# Minibinder design against a DUF3467 domain-containing protein

The target was a DUF3467 domain-containing protein from Alphaproteobacteria.

Target sequence: MSESSKPGAADQVRAIEWREDSMSTQFANVVNVQGTREQVDLFFGTNRTWNLAETESVVVDLSNRVILTPLAAKRLHSVLGGVLTEYENRHGRLDLDA

Starting minibinder: MNELSEKVFEAVKPLLKQFKKVAKSLGRPDDEDFISVWLIPMRFEGEDVLLIIRYDAKKDEATLTWTVGGETKTRTVKL

Structure prediction before any mutation:
């Protein structure tokens, strides 16, 4: 009597359903990241100040705040890094500090 | 030397206390020992500028890293 491997947990994962009914879409070109011992906050928004030389303040419209555990933030960092590496392989280098 | 780069620093330097104030207000962090980093693309005198502003609450310092005309500079200011 042979017993083949049972893929029980893998079968449960294959049943995952993606639902988008409550998802909203936002553009953001400004990010603020805040880290404390307990959490990492991501604030997203847009910069409305187009000529800094003519103003004494910066105006940013914030649209979203996402709160992550430090571990979730570290996982996001890893995944985002991988996606950007593949982007650069296909489309050319993205320089922030060149 | 990029003279525009120095003008960017002089324009941003007086705003660094405002970035500190906003960072404290937004997160309302319970811990005085927090880090807040802004990433803000903008324009200065017709040029694209990327500002990265890091506030370190433990040190009460702001570090401005900015890129304009292909040149990147970093300066730290005690607040």
């Amino acid at each position: 009597m042979s017993e083949s491997s049972k893929p029980g947990a893998a079968d449960q994962v294959r049943a995952i359903e993606w639902r988008e009914d409550s998802m909203s879409t936002q553009f953001a070109n400004v990010v603020n990241v805040q880290g404390t011992r307990e959490q990492v906050d991501l604030f997203f928004g847009t910069n409305r100040t187009w000529n800094l030389a003519e103003t004494e303040s910066v105006v940013v419209d914030l649209s979203n705040r996402v709160i992550l555990t430090p571990l979730a933030a570290k996982r996001l960092h890893s995944v985002l890094g991988g996606v950007l590496t593949e982007y650069e392989n296909r489309h050319g280098r993205l320089d922030l500090d060149a | 030397m990029n003279e525009l780069s120095e003008k960017v620093f002089e324009a941003v330097k007086p705003l660094l206390k405002q970035f500190k104030k906003v960072a404290k207000s937004l997160g309302r962090p319970d811990d005085e020992d927090f880090i807040s980093v802004w990433l803000i693309p903008m324009r200065f005198e017709g040029e694209d500028v990327l500002l990265i502003i890091r506030y370190d609450a433990k040190k009460d310092e702001a570090t401005l890293t900015w890129t304009v005309g292909g040149e990147t500079k970093t300066r730290t200011v005690k607040l």

Every structure and outcome described here was computed, and none rests on a binding measurement.

## Round 1

Mutating binder isoleucine 35 to serine, proline 41 to isoleucine, threonine 65 to tyrosine and glycine 70 to isoleucine lowered predicted affinity. In the binder's first strand, Ile35 had formed a backbone hydrogen bond with target Gly35, while Pro41 had touched target Asn29 and Asn47. The variant could not be placed reliably, leaving the cause unresolved.

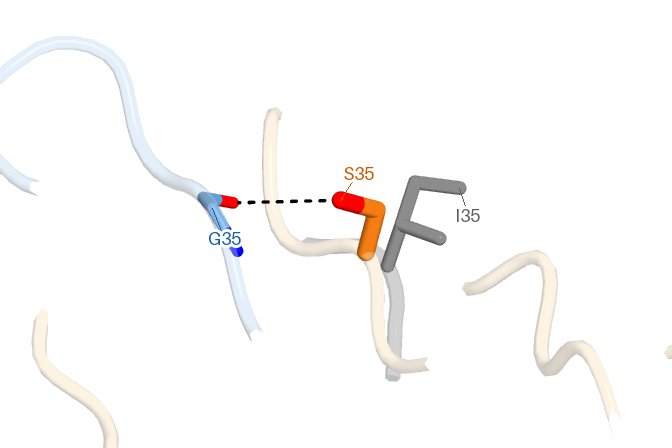
Isoleucine 35 to serine near target Gly35, with the old side chain gray, the new one orange and the target blue. In every panel, a dashed line is a polar contact in that particular model; the discussion ignores those that don't recur across predictions.

## Round 2

Changing proline 41 to serine, methionine 42 to leucine and arginine 43 to leucine was predicted to be deleterious. Met42, also in the first strand, had rested against target Leu52. No dependable binding arrangement emerged, and the starting sequence remained the working design.

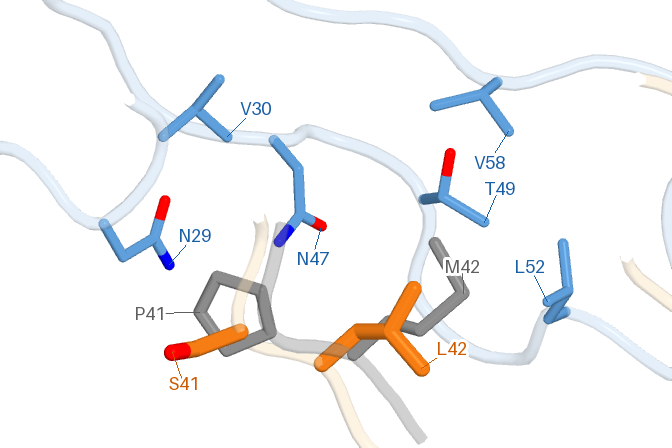
Methionine 42 to leucine and proline 41 to serine, with target Asn29, Asn47 and Leu52.

## Round 3

With tryptophan 38 to phenylalanine, leucine 39 to glycine and methionine 42 to alanine, the modelled interaction got stronger. Phe38 still lay against target Asn32, and Gly39 preserved the backbone bond to target Val31. Ala42 touched target Trp50 as well as Leu52. Smaller side chains may have let the strand settle closer, though no single mutation could be credited. All three entered the working design.

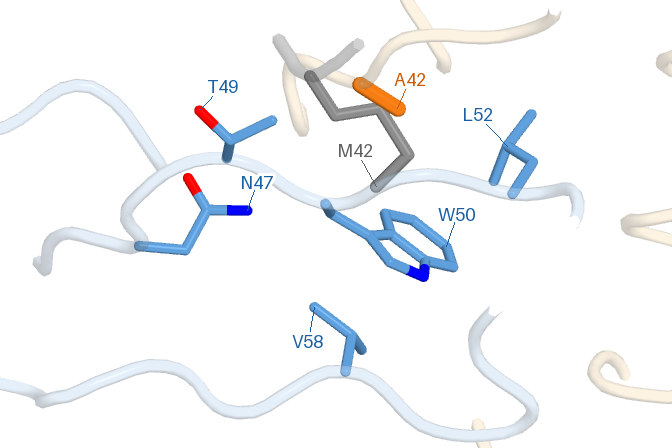
Methionine 42 to alanine, with target Trp50 and Leu52.

## Round 4

Aspartate 48 to lysine underperformed in silico and was dropped. This second-strand position had made no consistent target contact, whereas lysine reached target Ala98. Elsewhere, binder Leu26 lost contact with target Asn32, but these shifts did not clearly explain the decline.

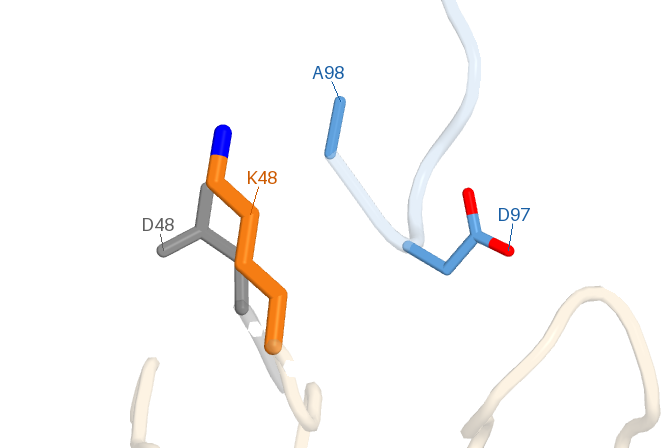
Aspartate 48 to lysine, with target Asp97 and Ala98.

## Round 5

Together, leucine 15 to phenylalanine, phenylalanine 19 to tyrosine, leucine 26 to methionine and arginine 43 to phenylalanine were predicted to boost binding. In the binder's helix, Phe15 stayed against target Trp50, Met26 kept leucine's contacts, and Tyr19, with its added hydroxyl, exchanged Trp50 packing for a hydrogen bond to target Asn32. Binder Phe43 retained the backbone bonds to target Trp50 and Leu52 and packed against Asn51. The set was carried forward, its individual contributions unknown.

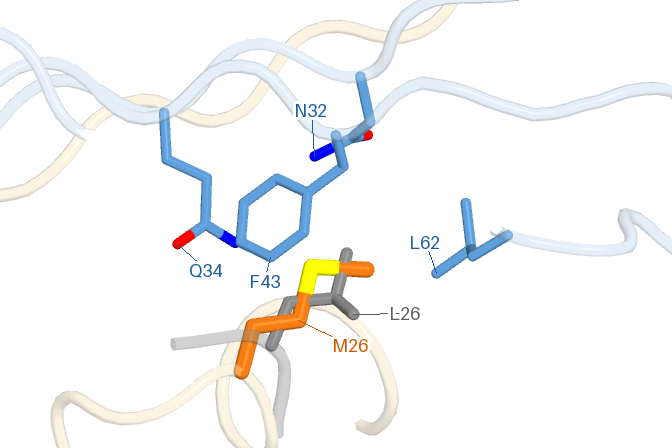
Leucine 26 to methionine, with target Asn32, Gln34, Phe43 and Leu62.

## Round 6

Leucine 50 to tyrosine raised predicted affinity. From the second strand, leucine had touched target Leu96; the larger ring also reached Asp97. Binder loop residues Gly69 and Gly70 gained backbone hydrogen bonds to that aspartate, suggesting that tyrosine helped position the target's C-terminal tail. Tyr50 joined the working design.

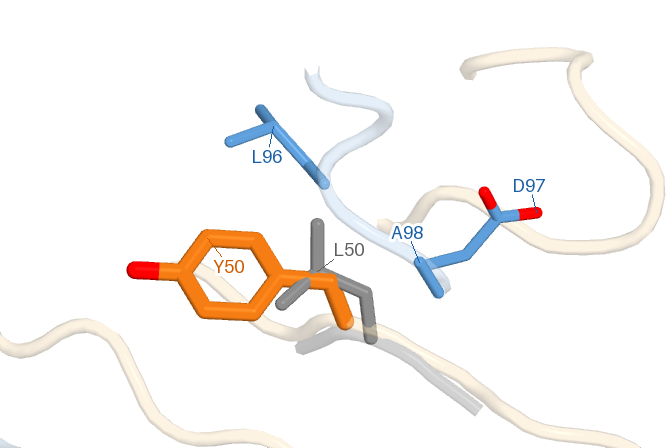
Leucine 50 to tyrosine, with target Leu96, Asp97 and Ala98.

## Round 7

Methionine 26 to isoleucine, serine 36 to arginine and alanine 42 to tyrosine were predicted to diminish binding greatly. Ser36 had hydrogen-bonded to target Asn32 and Gln34. Bulky replacements there and at Ala42 may have crowded the interface, but the modelled complex was too uncertain to tell. The mutations were discarded.

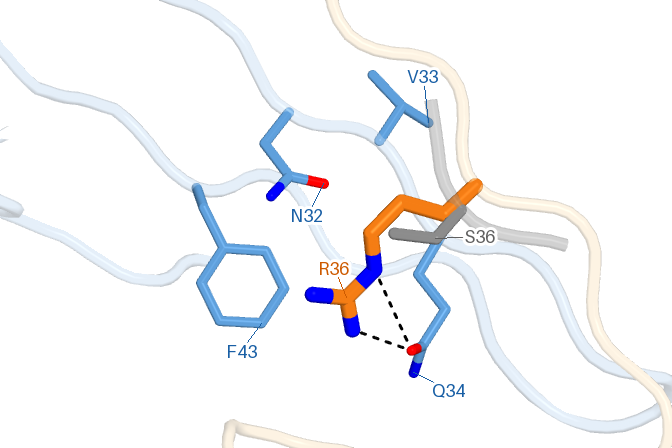
Serine 36 to arginine, with target Asn32, Val33, Gln34 and Phe43.

## Round 8

Predicted affinity was far lower with tyrosine 19 to threonine, phenylalanine 43 to methionine, aspartate 48 to alanine and leucine 51 to glutamate. Binder Leu51 had packed against target Trp50 and Leu52, greasy surroundings that might poorly accommodate a charge. Without a trustworthy model this remained conjecture, and nothing was kept.

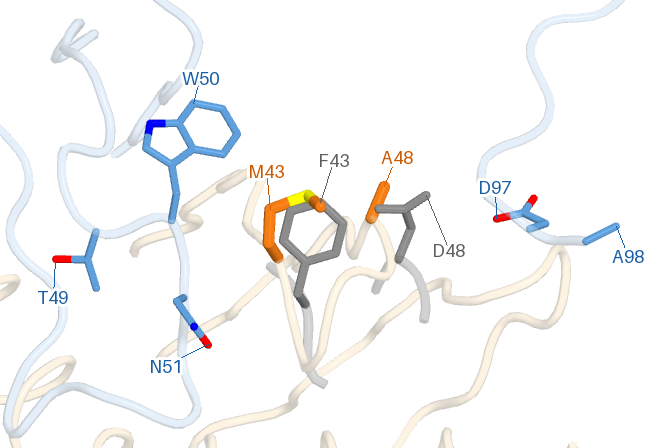
Phenylalanine 43 to methionine and aspartate 48 to alanine, with target Trp50, Asn51 and Ala98.

## Round 9

Tyrosine 19 to phenylalanine, phenylalanine 34 to leucine and glycine 69 to glutamine were predicted to be neutral. Phe19 traded the hydrogen bond to target Asn32 for packing on Trp50, so that bond appeared dispensable here. Loop residue Leu34 met target Gln34, and Gln69 maintained the backbone bond to target Asp97. The working design stood.

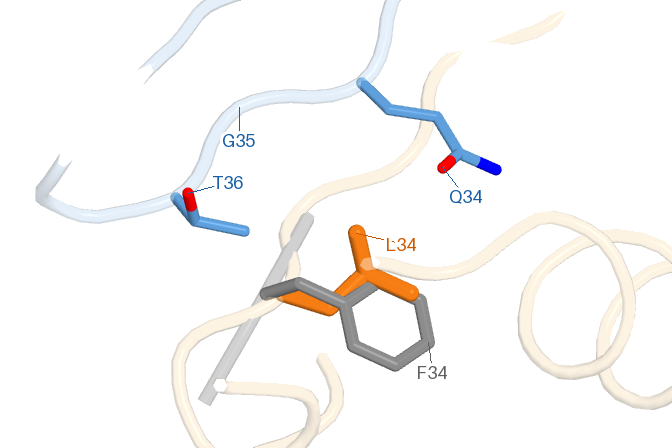
Phenylalanine 34 to leucine, with target Gln34, Gly35 and Thr36.

## Round 10

The modelled interaction got much weaker with methionine 26 to glutamine, proline 41 to isoleucine and phenylalanine 44 to histidine. Gln26 added hydrogen bonds to target Asn32 and Arg65, and His44 kept the contacts with target Leu52 and Ala53. However, the bonds from binder Ser36 to Asn32 and from Gly69 to target Asp97 disappeared. Polar groups may have suited these packing sites poorly, and the variant was rejected.

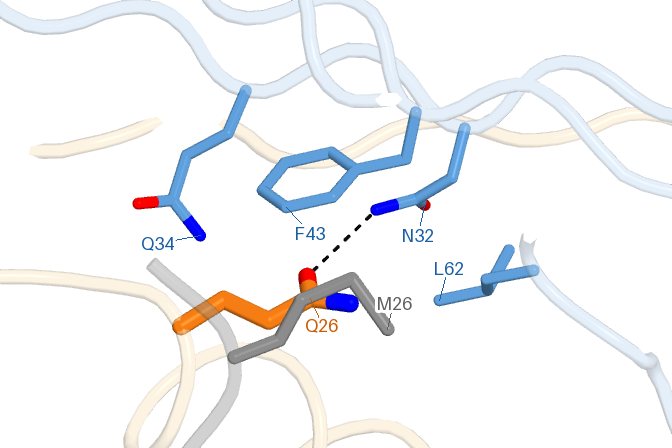
Methionine 26 to glutamine, with target Asn32, Gln34, Phe43 and Leu62.

## Round 11

A variant carrying phenylalanine 38 to leucine, proline 41 to isoleucine and alanine 42 to threonine underperformed in silico. Phe38 had covered target Val30, Val31, Asn32 and Val60; leucine retained only Asn32. Thr42 bonded to the backbone of target Trp50, but binder Gly69 and Gly70 released target Asp97. These losses may have outweighed the gain, and the variant was set aside.

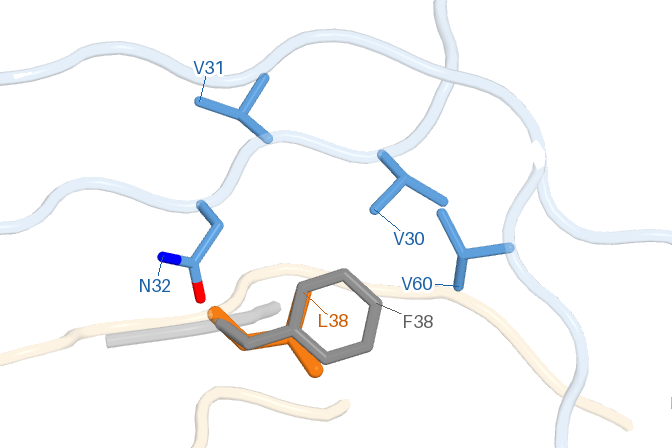
Phenylalanine 38 to leucine, with target Val30, Val31, Asn32 and Val60.

## Round 12

Methionine 26 to glutamine, phenylalanine 34 to threonine and tyrosine 50 to leucine were predicted to be strongly deleterious and were not retained. Gln26 again bonded to target Asn32 while binder Ser36 lost its own bond there, hinting at competition. Leu50 no longer reached target Asp97, undoing the contact gained in round 6.

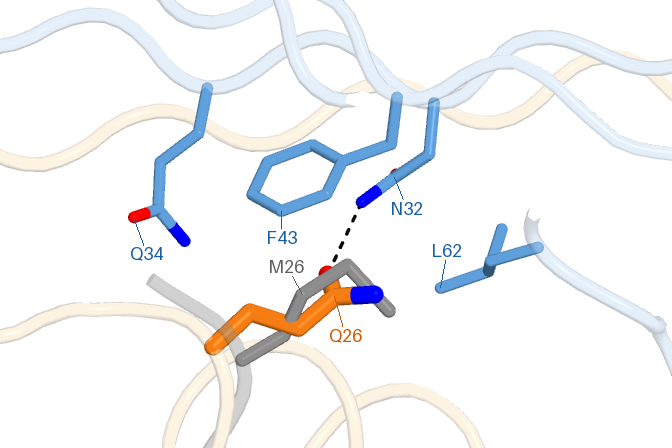
Methionine 26 to glutamine, with target Asn32, Gln34, Phe43 and Leu62.

## Round 13

Combining methionine 26 to histidine, proline 29 to asparagine, phenylalanine 38 to threonine and tyrosine 50 to isoleucine sharply lowered predicted affinity. His26 lost contact with target Asn32. Thr38 bonded to the backbone of target Val31 but gave up packing on the valines. Ile50 and the binder's glycine loop both lost target Asp97, so several sites could have contributed. The working design was unchanged.

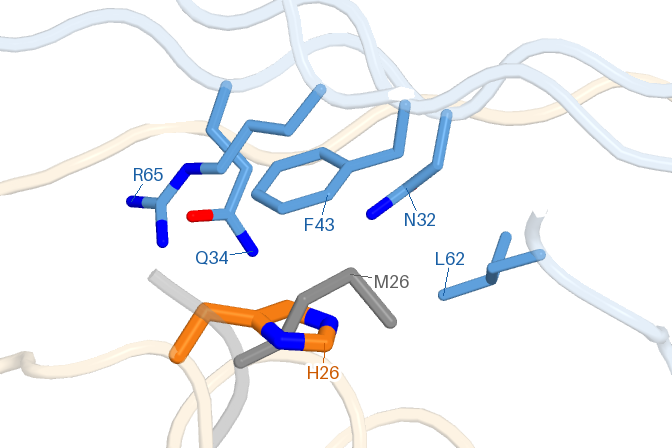
Methionine 26 to histidine, with target Asn32, Phe43 and Arg65.

## Round 14

Glutamate 6 to arginine, alanine 42 to lysine and tyrosine 50 to alanine underperformed severely in silico and were abandoned. No credible placement was found. Plausibly, lysine brought bulk and charge against target Trp50 and Leu52, while alanine left too little side chain to support the target's tail.

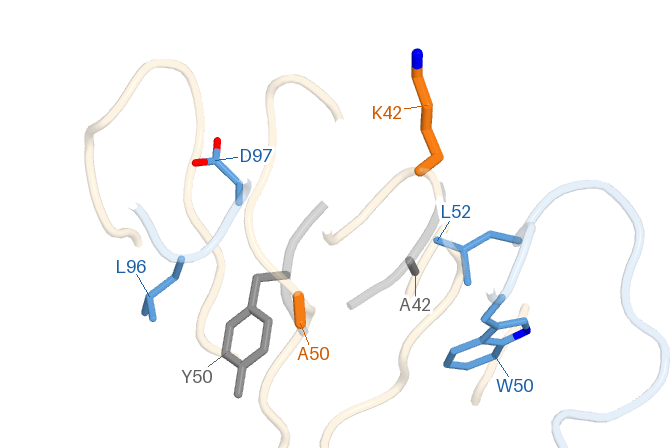
Alanine 42 to lysine and tyrosine 50 to alanine, laid onto the earlier design's pose, with target Trp50, Leu52, Leu96 and Asp97.

## Round 15

Phenylalanine 34 to valine, valine 37 to phenylalanine and tyrosine 50 to alanine made the modelled interaction far weaker. Phe37 preserved the backbone bond to target Val33. Ala50 still touched target Leu96, but both it and binder Thr67 lost Asp97, again implicating the tail. None of the mutations was adopted.

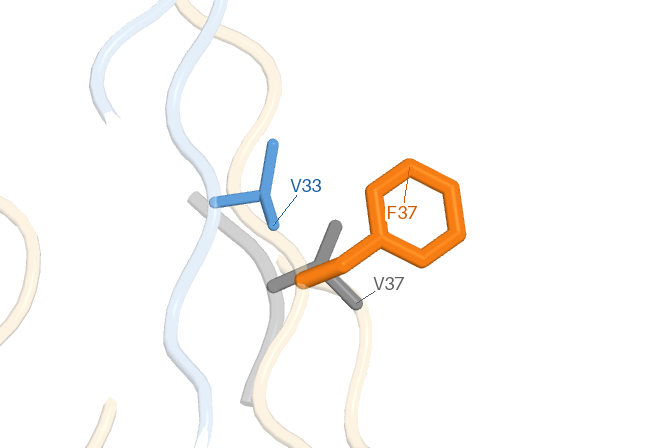
Valine 37 to phenylalanine, with target Val33.

## Round 16

Valine 37 to threonine, alanine 42 to tyrosine and aspartate 48 to histidine were predicted to diminish binding. Tyr42 reached target Thr49 and Val58 but left Trp50, as did binder Phe15, Ile40 and Leu51. The large ring may have displaced the tryptophan from its partners. The working design was retained.

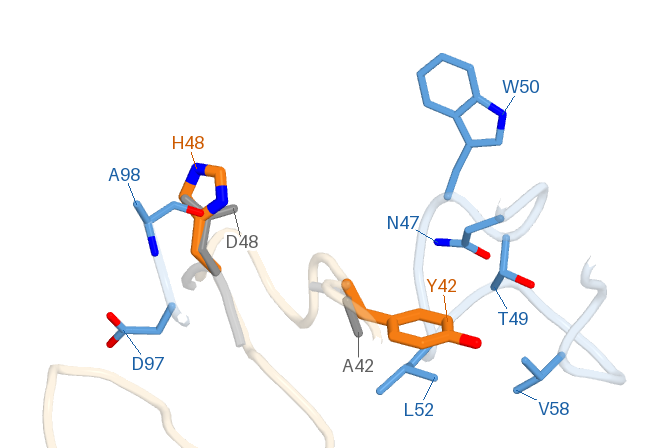
Alanine 42 to tyrosine and aspartate 48 to histidine, with target Thr49, Trp50, Leu52, Val58 and Ala98.

## Round 17

Methionine 26 to leucine, phenylalanine 38 to methionine and aspartate 48 to lysine outperformed the working design in silico and were adopted. Leu26 kept contact with target Phe43, and flexible Met38 packed on target Val30 and Asn32. Binder Gly39 regained its backbone bond to target Val31, perhaps reflecting better strand pairing. Lys48 touched target Ala98, but given round 4, it could not be assumed helpful in itself.

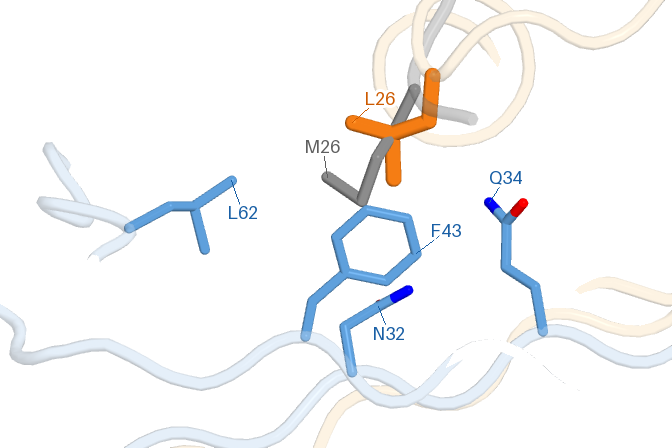
Methionine 26 to leucine, with target Asn32, Gln34, Phe43 and Leu62.

## Round 18

Glycine 70 to alanine left predicted affinity essentially unchanged and was not carried forward. The bond to target Asp97 persisted, as expected for an interaction made through the binder's backbone.

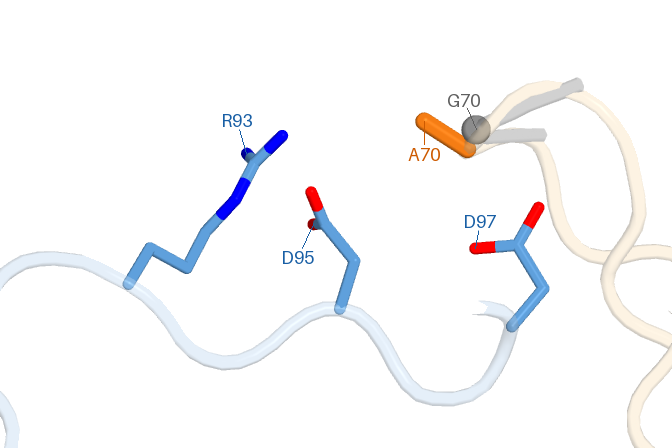
Glycine 70 to alanine, with target Arg93, Asp95 and Asp97.

## What the predictions favored

The best design came from round 17. Its modelled interface was confident, and its predicted affinity was far higher than at the start.

Final minibinder: MNELSEKVFEAVKPFLKQYKKVAKSLGRPDDEDFISVMGIPAFFEGEKVYLIIRYDAKKDEATLTWTVGGETKTRTVKL

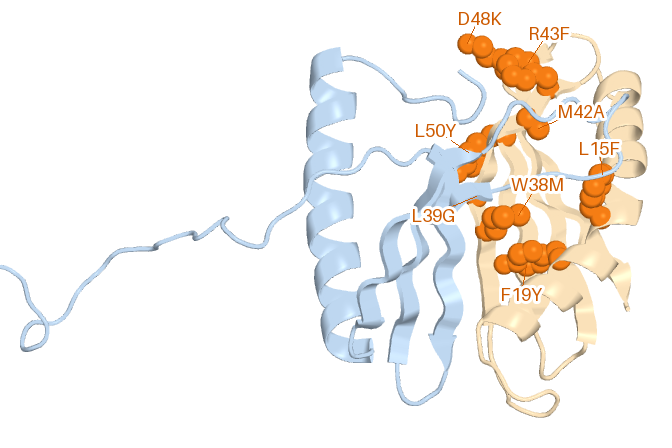
The final complex, with the target pale blue, the binder pale orange and side chains that differ from the start as orange spheres.

The predictions favored a binder strand that paired through its backbone with target Val31, Val33 and Gly35, and again with Trp50 and Leu52. Along it, the preferred side chains were a small hydrogen-bonding serine at 36, methionine or phenylalanine at 38, proline at 41 and a compact alanine at 42.

Nonpolar binder residues, including Phe15, Ile40, Phe44 and Leu51, gathered around target Trp50 and Leu52, while leucine or methionine at 26 suited target Phe43. Tyrosine at 50, facing the target's Leu96 and Asp97, was the only mutation predicted to be beneficial when tested alone.

The predictions disfavored variants with polar residues at binder position 26, bulk or charge at 42, a replacement for Pro41, or a smaller residue at 50, although most of this evidence came from combined mutations. New hydrogen bonds did not rescue variants that gave up established contacts.